# Shaping an antibody against an ASCH domain

The target is a bacterial ASCH domain-containing protein. The site spans strands rich in charged side chains, a lysine-bearing loop and a hydrophobic patch on a helix.

Target sequence: MMKFSKEYSKLTKKRFTTIRKNTRRYKPESIYDIITPKQKFRARIISREYITKKDITDFIALYDADCFYKRELIELLEKWYGEHFDDFVLITLERIDE

Starting antibody Fv: VH: EVQLVESGGGLVQPGGSLRLSCAASGFTFSDYRMNWVRQAPGKGLEWVSWIRADGSGAYYADSVKGRFTISRDNAKNSLSLQMNSLRDEDTAVYYCARLKTIVGFQPIDVWGQGTTVTVSS VL: DIQMTQSPSSVSASVGDRVTITCRASQGIEYDLAWYQQKPGKAPKFLIYAASNLVSGVPSRFSGSGSGTDFTLTISSLQPEDFATYYCLQNYNDPSTFGGGTKVEIK

Predicted complex (target, then binder):
Amino acid sequence: MMKFSKEYSKLTKKRFTTIRKNTRRYKPESIYDIITPKQKFRARIISREYITKKDITDFIALYDADCFYKRELIELLEKWYGEHFDDFVLITLERIDE
Amino acid sequence: EVQLVESGGGLVQPGGSLRLSCAASGFTFSDYRMNWVRQAPGKGLEWVSWIRADGSGAYYADSVKGRFTISRDNAKNSLSLQMNSLRDEDTAVYYCARLKTIVGFQPIDVWGQGTTVTVSS
Amino acid sequence: DIQMTQSPSSVSASVGDRVTITCRASQGIEYDLAWYQQKPGKAPKFLIYAASNLVSGVPSRFSGSGSGTDFTLTISSLQPEDFATYYCLQNYNDPSTFGGGTKVEIK
Repeated sequence: MMKFSKEYSKLTKKRFTTIRKNTRRYKPESIYDIITPKQKFRARIISREYITKKDITDFIALYDADCFYKRELIELLEKWYGEHFDDFVLITLERIDE
Repeated sequence: EVQLVESGGGLVQPGGSLRLSCAASGFTFSDYRMNWVRQAPGKGLEWVSWIRADGSGAYYADSVKGRFTISRDNAKNSLSLQMNSLRDEDTAVYYCARLKTIVGFQPIDVWGQGTTVTVSS
Repeated sequence: DIQMTQSPSSVSASVGDRVTITCRASQGIEYDLAWYQQKPGKAPKFLIYAASNLVSGVPSRFSGSGSGTDFTLTISSLQPEDFATYYCLQNYNDPSTFGGGTKVEIK
């Protein structure tokens, strides 16, 4: 199960991303229930990429989190996981048509 | 350094069979979906097949469906293409290719150098 | 299947020329369009992803644009090493499909 706190613009796409702490459990081809405030659907992990905060670009911040600048997303990650935590995974999911 | 090395190409008669192999190194092979792409002499690129990272699903171009089988062995970091009932139009260079996901997009980012299959009577 | 139509099929050009190559999808593919360069006897080289994003190490004279169905690769000032065949690829829907290629030749 993956939960999203709001209806990010990415959630209307066939493929979308999420940045999570690296717990090594997000294996490619795994299927997850996706829970948003308004929707519930299933998606398949199609890739994972190990990243640090310095790998986050303005493009990733906008695509993943509707953040105009990378610093905004970095600050959110620091708020959620602590200022010194820097072991993330960028997960790409593909919506399963049902 | 990411590398893909194809092997197993050769000369074969129509109706014959070949098995292509691709050895992968420099990355976590089991995290990536993989492709075969071919190119007939003097012609453009044609996608042949791709396989899920865990091998749980495989997809084929209509021109090869039922004759070719893609497979992978994640313990050996290898991709394979079993080609049966070969035809003259299967003559091509066959490339092993990695799909990389970049922020929700899935381009092919790494290609092998190719192995040549010639189907000739 | 999504068909990718490239034009022109070939272009003769001189060093320093601006070269424009187009790729049209038979249905909308948003930005899921990549460009590749291929020289004779070599594997294709990855140039651009998501229509307009340059791969690291690709010279800045290359640029891409477009969304939906119409896409363009531009070489702003052609160099001797740019004589090659260029392919677009969509990976929006299965099966992935290539354009037919555009050969850029010396005039």

All structures and binding effects here are computed, not measured. Numbering is sequential along each chain. Antibody residues are labelled heavy or light, and all others belong to the target.

## The helical patch and the strands

Step 1 tries heavy Asp31Asn + heavy Asp54Thr + heavy Val103Asp + light Asn91Leu. The original residues touch, respectively, Pro28 and Arg48; Glu29; Phe59, Ile60 and Tyr63; and Arg15. It seems from the prediction that this variant binds far less strongly than the start, which remains the running best. Its placement is too uncertain to read contacts, but forcing aspartate against a hydrophobic patch is a plausible cost.

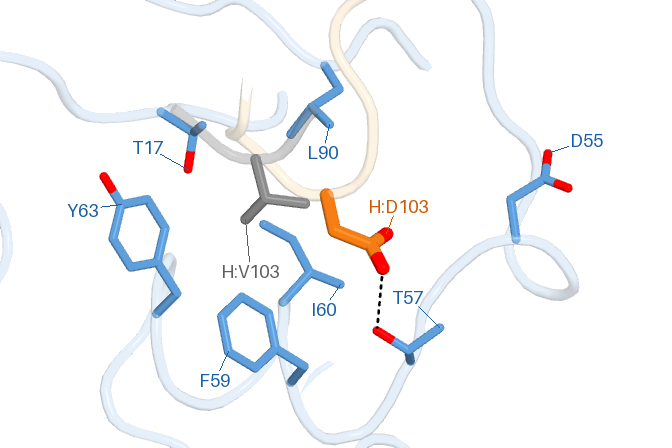
Heavy Val103Asp near target Phe59, Ile60 and Tyr63, with the old side chain gray, the new one orange and target residues blue. Throughout, dashed lines are the polar contacts of just the one model drawn; only those that persist from model to model count as bonds in the text.

Step 2 is heavy Asp31Ser + heavy Asp54Thr + light Asn93Asp, replacing partners of Arg48, Glu29 and Lys14. The variant will, by prediction, roughly keep the affinity of the running best, and is not adopted. The Arg48 salt bridge and hydrogen bonds to Glu29 and Lys14 disappear. Relieved repulsion at Glu29 and a new bridge from light Asp94 to Lys14 may compensate.

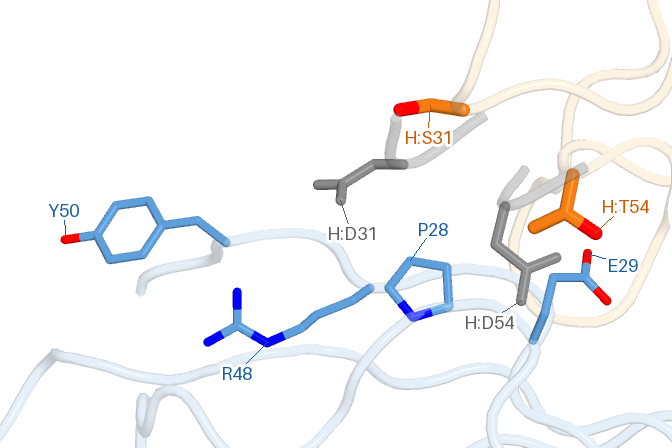
Heavy Asp31Ser + heavy Asp54Thr beside target Pro28, Glu29 and Arg48.

Step 3 combines heavy Arg52Tyr + heavy Thr101Val + heavy Gly104Ala + light Asn53Arg. The old arginine meets Glu29 near the like-charged Arg44, the threonine hydrogen-bonds to Ser47, the glycine only grazes the target, and the asparagine has no stable contact. The combination likely makes a tighter binder in the model, and becomes the running best.

Heavy Tyr52 lies against Glu29 and Arg44, heavy Val101 adds Ile46, heavy Ala104 meets Arg15 and Tyr63, and light Arg53 reaches Phe59. Less repulsion and fuller packing probably share the credit.

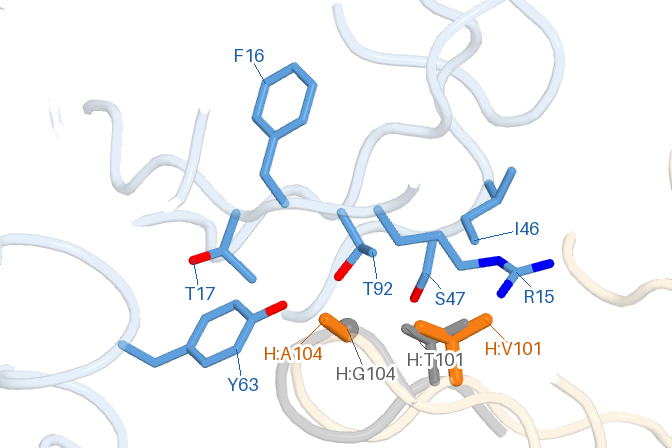
Heavy Thr101Val + heavy Gly104Ala among target Arg15, Ile46, Ser47, Tyr63 and Thr92.

Step 4 tests heavy Arg33Lys + heavy Ala104Met + light Tyr92His. The arginine bridges Glu29 and Glu94, the alanine touches Arg15 and Tyr63, and the tyrosine has backbone hydrogen bonds with Lys14 and Arg15. What this does to predicted binding is reduce it, so it is dropped. The methionine and histidine retain those partners, but heavy Lys33 loses its hold. Lysine may lack the reach and broad charged head needed here.

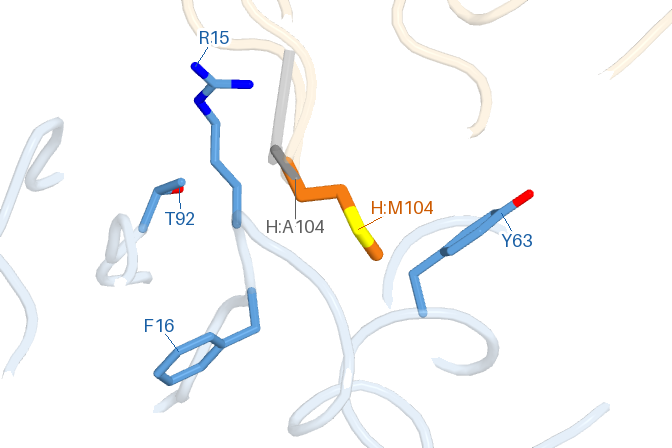
Heavy Ala104Met with target Arg15, Phe16, Tyr63 and Thr92.

## Around target Lys14 and Arg15

Step 5 makes heavy Tyr52Asn + heavy Phe105Val + light Tyr92Val. These aromatic residues contact Glu29 and Arg44, Phe59, and Lys14 and Arg15, respectively. The modelled variant seems to bind far less strongly than the running best. Heavy Asn52 keeps only Glu29, heavy Val105 has no lasting contact, and light Val92 keeps only its Arg15 bond. The smaller side chains probably leave too much surface uncovered.

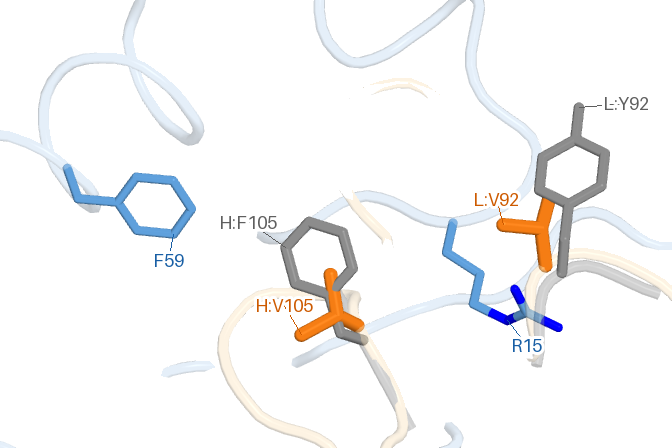
Light Tyr92Val + heavy Phe105Val near target Arg15 and Phe59.

Step 6 brings light Asp32Gln + light Asn93Gly + light Asp94Tyr. Beforehand, the first brushes Arg15, the second hydrogen-bonds to Lys14, and the third has no regular partner. The prediction is that this variant will gain affinity, and it is carried forward. Light Gln32 hydrogen-bonds to Arg15, and light Tyr94 to both Arg15 and target Glu94. This network apparently outweighs the asparagine's lost bond.

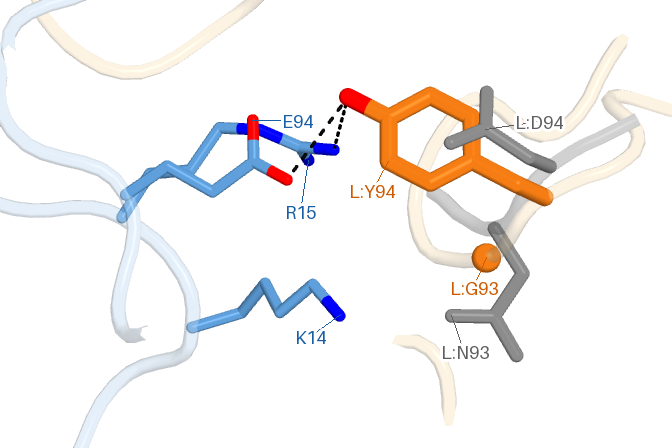
Light Asp94Tyr + light Asn93Gly with target Lys14, Arg15 and Glu94.

Step 7 is heavy Arg33Lys + light Glu30Arg + light Arg53Tyr. Heavy Arg33 pairs with Glu29 and Glu94, light Glu30 touches Lys13 and the Lys14 backbone, and light Arg53 rests against Phe59. The set likely makes a much looser binder, by computation. No reliable arrangement emerges, though lost salt bridges and a positive charge beside the target's lysines could both hurt.

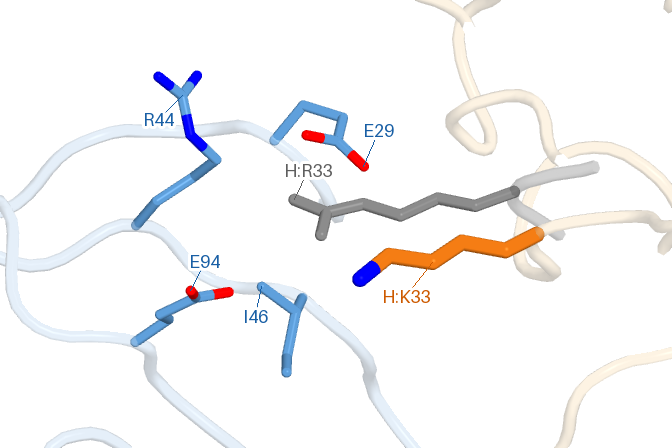
Heavy Arg33Lys among target Glu29, Arg44, Ile46 and Glu94.

Step 8 tries heavy Pro107Ala + light Tyr31Lys + light Asn91Leu. Only the asparagine has a consistent contact, a backbone hydrogen bond with Arg15. What the variant does to predicted binding is improve it, making it the running best. Light Leu91 keeps that bond, and the other two still lack partners. Elsewhere, heavy Asp31 regains Pro28 and Arg48 and heavy Gln106 regains Ile46, while heavy Arg33 loses Glu94. Direct contacts do not explain the gain, which may reflect altered loop shape.

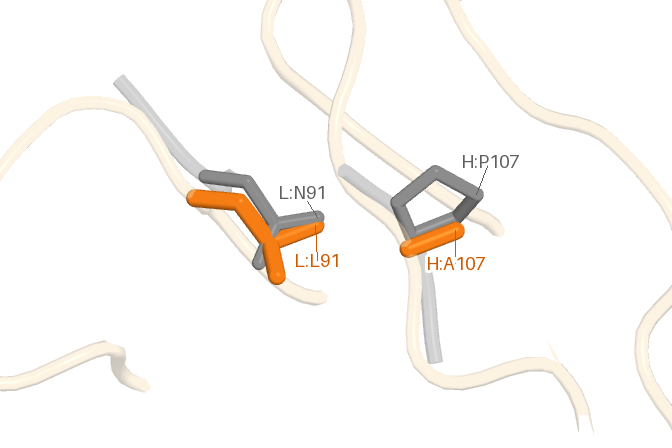
Light Asn91Leu + heavy Pro107Ala, with no target residue close enough to draw.

## The light loops and heavy CDR2

Step 9 combines heavy Asp54Asn + heavy Phe105Met + light Tyr92Thr. The aspartate touches Glu29, the phenylalanine Phe59 and Tyr63, and the tyrosine Lys14 and Arg15. In the model, this variant seems to bind less strongly than the running best. Heavy Asn54 keeps Glu29, but heavy Met105 merely skims Tyr63 and light Thr92 loses Lys14. Again, the missing rings are likely causes.

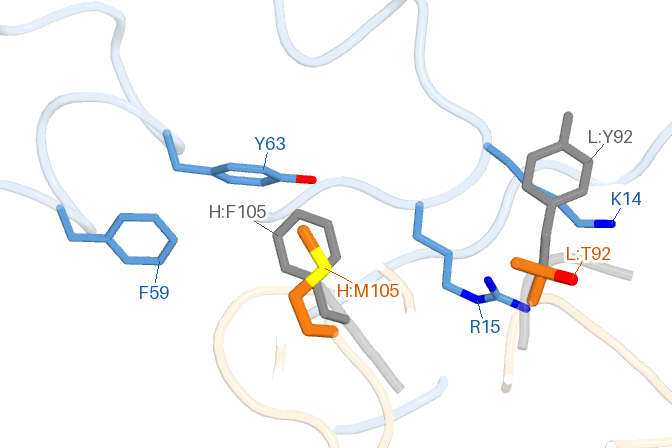
Light Tyr92Thr + heavy Phe105Met beside target Lys14, Arg15, Phe59 and Tyr63.

Step 10 tests heavy Arg33Lys + heavy Asp54Glu + light Tyr92Lys. Both heavy residues start against Glu29, and the tyrosine against Lys14 and Arg15. The variant is expected to lose affinity. Heavy Lys33 disengages, and heavy Glu54 gains a backbone bond but brings its charge close to Glu29. Light Lys92 preserves the contacts, though among positive neighbours. The missing salt bridge and added repulsion may both matter.

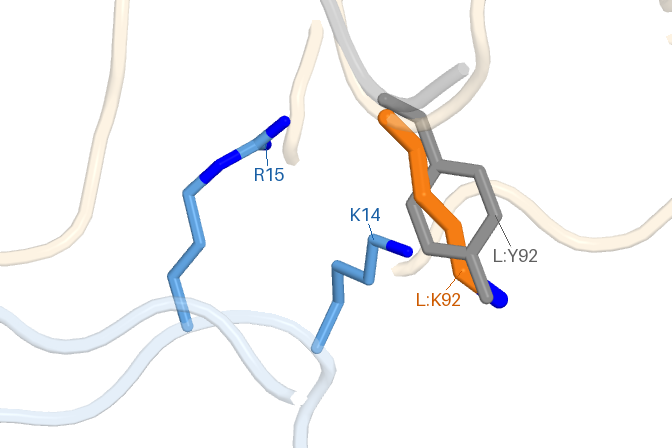
Light Tyr92Lys next to target Lys14 and Arg15.

Step 11 makes heavy Asp54Lys + light Arg53Val + light Tyr92Glu, at positions contacting Glu29, Phe59, and Lys14 and Arg15. These substitutions likely make a looser binder, according to the prediction. Light Glu92 gains a salt bridge with Arg15, and heavy Lys54 a backbone bond with Glu29. However, light Val53 loses Phe59, light Glu92 loses Lys14, and heavy Arg33 no longer bridges Glu29. The new pairings apparently cannot repay those losses.

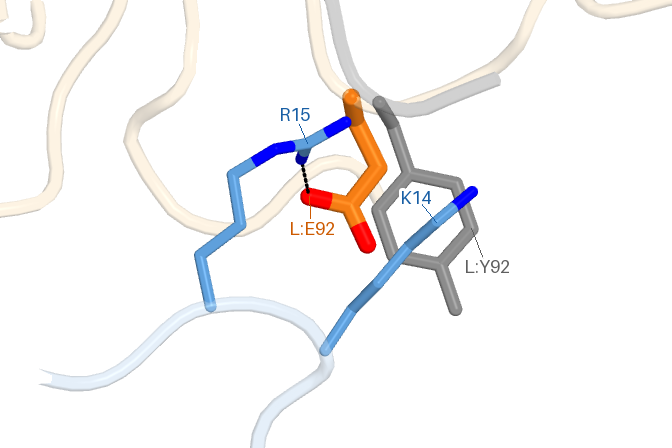
Light Tyr92Glu next to target Lys14 and Arg15.

Step 12 is heavy Tyr52Glu + heavy Phe105Tyr + light Glu30Gln. The outgoing residues meet Glu29 and Arg44, Phe59 and Tyr63, and Lys13 and Lys14. What this does to computed binding is reduce it sharply. The complex is too uncertain to interpret, but an acid beside Glu29 or a hydroxyl against the hydrophobic patch could be responsible.

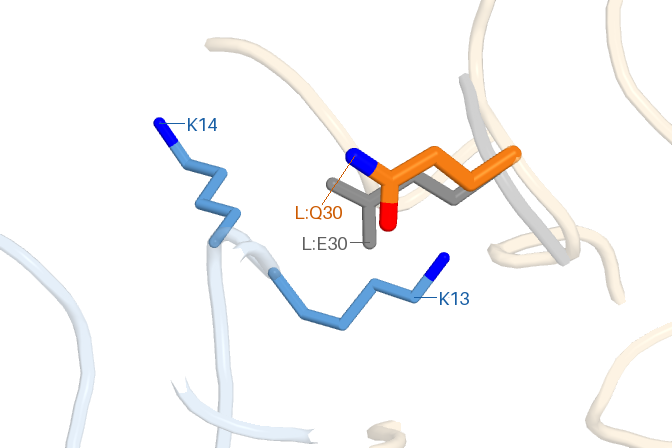
Light Glu30Gln, laid onto the running best's pose, near target Lys13 and Lys14.

## The CDR3 loops and their surroundings

Step 13 tries heavy Ala104Thr + light Arg53Gln + light Tyr94Lys. The alanine touches Arg15, Phe16 and Tyr63, the arginine touches Phe59, and the tyrosine bonds to Arg15 and target Glu94. It seems this variant binds about as strongly in the model, and the running best stays. Heavy Thr104 retains Arg15 and Phe16, and light Gln53 retains Phe59. Light Lys94 loses the hydrogen bonds, suggesting they are dispensable.

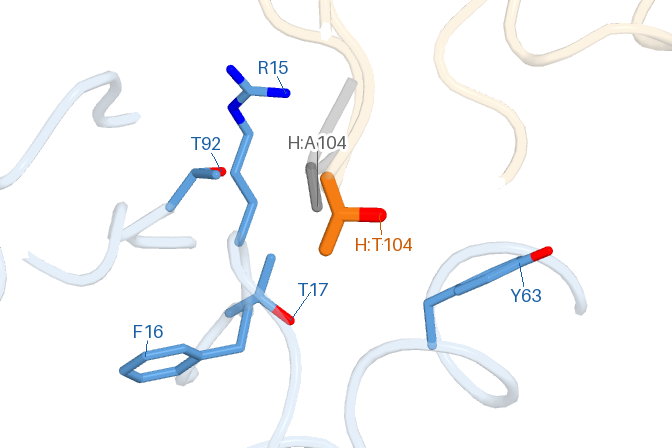
Heavy Ala104Thr among target Arg15, Phe16, Thr17, Tyr63 and Thr92.

Step 14 brings heavy Ser30Asp + light Gly93Asp + light Pro95Val, all at positions without persistent target contacts. The variant is predicted to keep about the same affinity and is not adopted. The new residues also find no partners. Light Tyr94 loses its hydrogen bonds while heavy Arg33 recovers target Glu94, possibly an even trade.

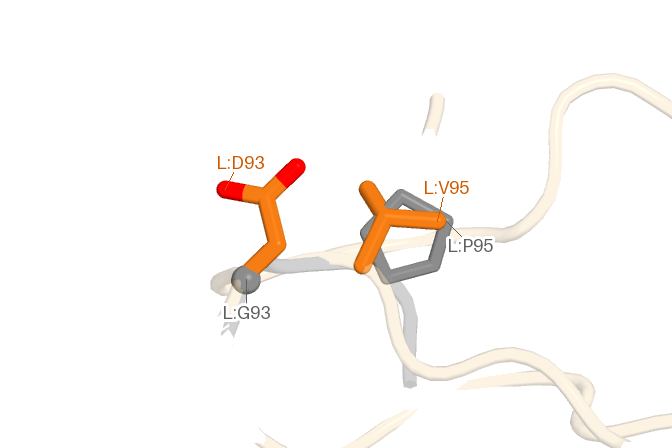
Light Gly93Asp + light Pro95Val, with no target residue near enough to show.

Step 15 combines heavy Val103Trp + light Arg53Asn + light Leu91Lys. The valine sits against Phe59 and Tyr63, the arginine against Phe59, and the leucine has a backbone bond with Arg15. The set likely makes a far looser binder in the prediction. Heavy Trp103 trades Tyr63 for Ile60 and Leu90, light Asn53 hardly reaches Phe59, and light Lys91 keeps the bond. Excess bulk at the helix and positive charge near Arg15 are both plausible costs.

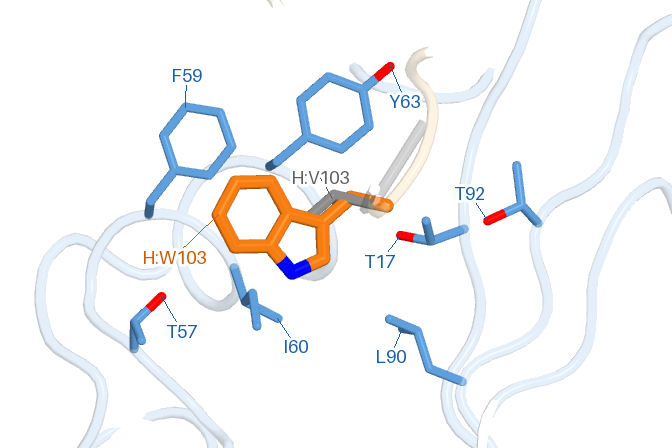
Heavy Val103Trp among target Phe59, Ile60, Tyr63, Leu90 and Thr92.

## The whole interface

The overall best is the step 8 design, which carries the substitutions of steps 3, 6 and 8. It is predicted to bind far better than the start, with moderate confidence in its modelled interface.

Final sequence: VH: EVQLVESGGGLVQPGGSLRLSCAASGFTFSDYRMNWVRQAPGKGLEWVSWIYADGSGAYYADSVKGRFTISRDNAKNSLSLQMNSLRDEDTAVYYCARLKVIVAFQAIDVWGQGTTVTVSS VL: DIQMTQSPSSVSASVGDRVTITCRASQGIEKQLAWYQQKPGKAPKFLIYAASRLVSGVPSRFSGSGSGTDFTLTISSLQPEDFATYYCLQLYGYPSTFGGGTKVEIK

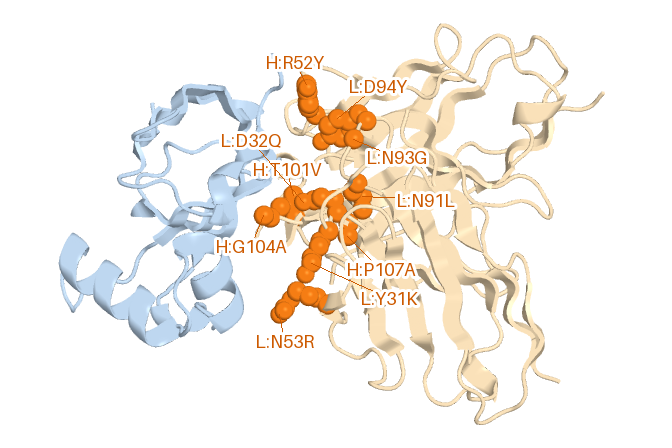
The final complex, with the target pale blue, the binder pale orange and side chains that differ from the start as orange spheres.

Because substitutions always come in groups, preferences at single positions are inferences. At the helical patch, the predictions favor compact, hydrophobic heavy Val103, a small residue at heavy 104, aromatic heavy Phe105, and a side chain at light 53 long enough to reach Phe59.

Along the strands, they favor heavy Arg33 paired with Glu29, neutral aromatic heavy Tyr52 beside Arg44, and nonpolar heavy Val101 against Ile46. Around Lys14 and Arg15, they favor light Tyr92, an uncharged residue at light 91 and a hydrogen-bonding partner such as light Gln32. Light 93 and 94 appear more tolerant.

The predictions argue against charge or great bulk at heavy 103, lysine at heavy 33, and replacing heavy Tyr52, heavy Phe105 or light Tyr92.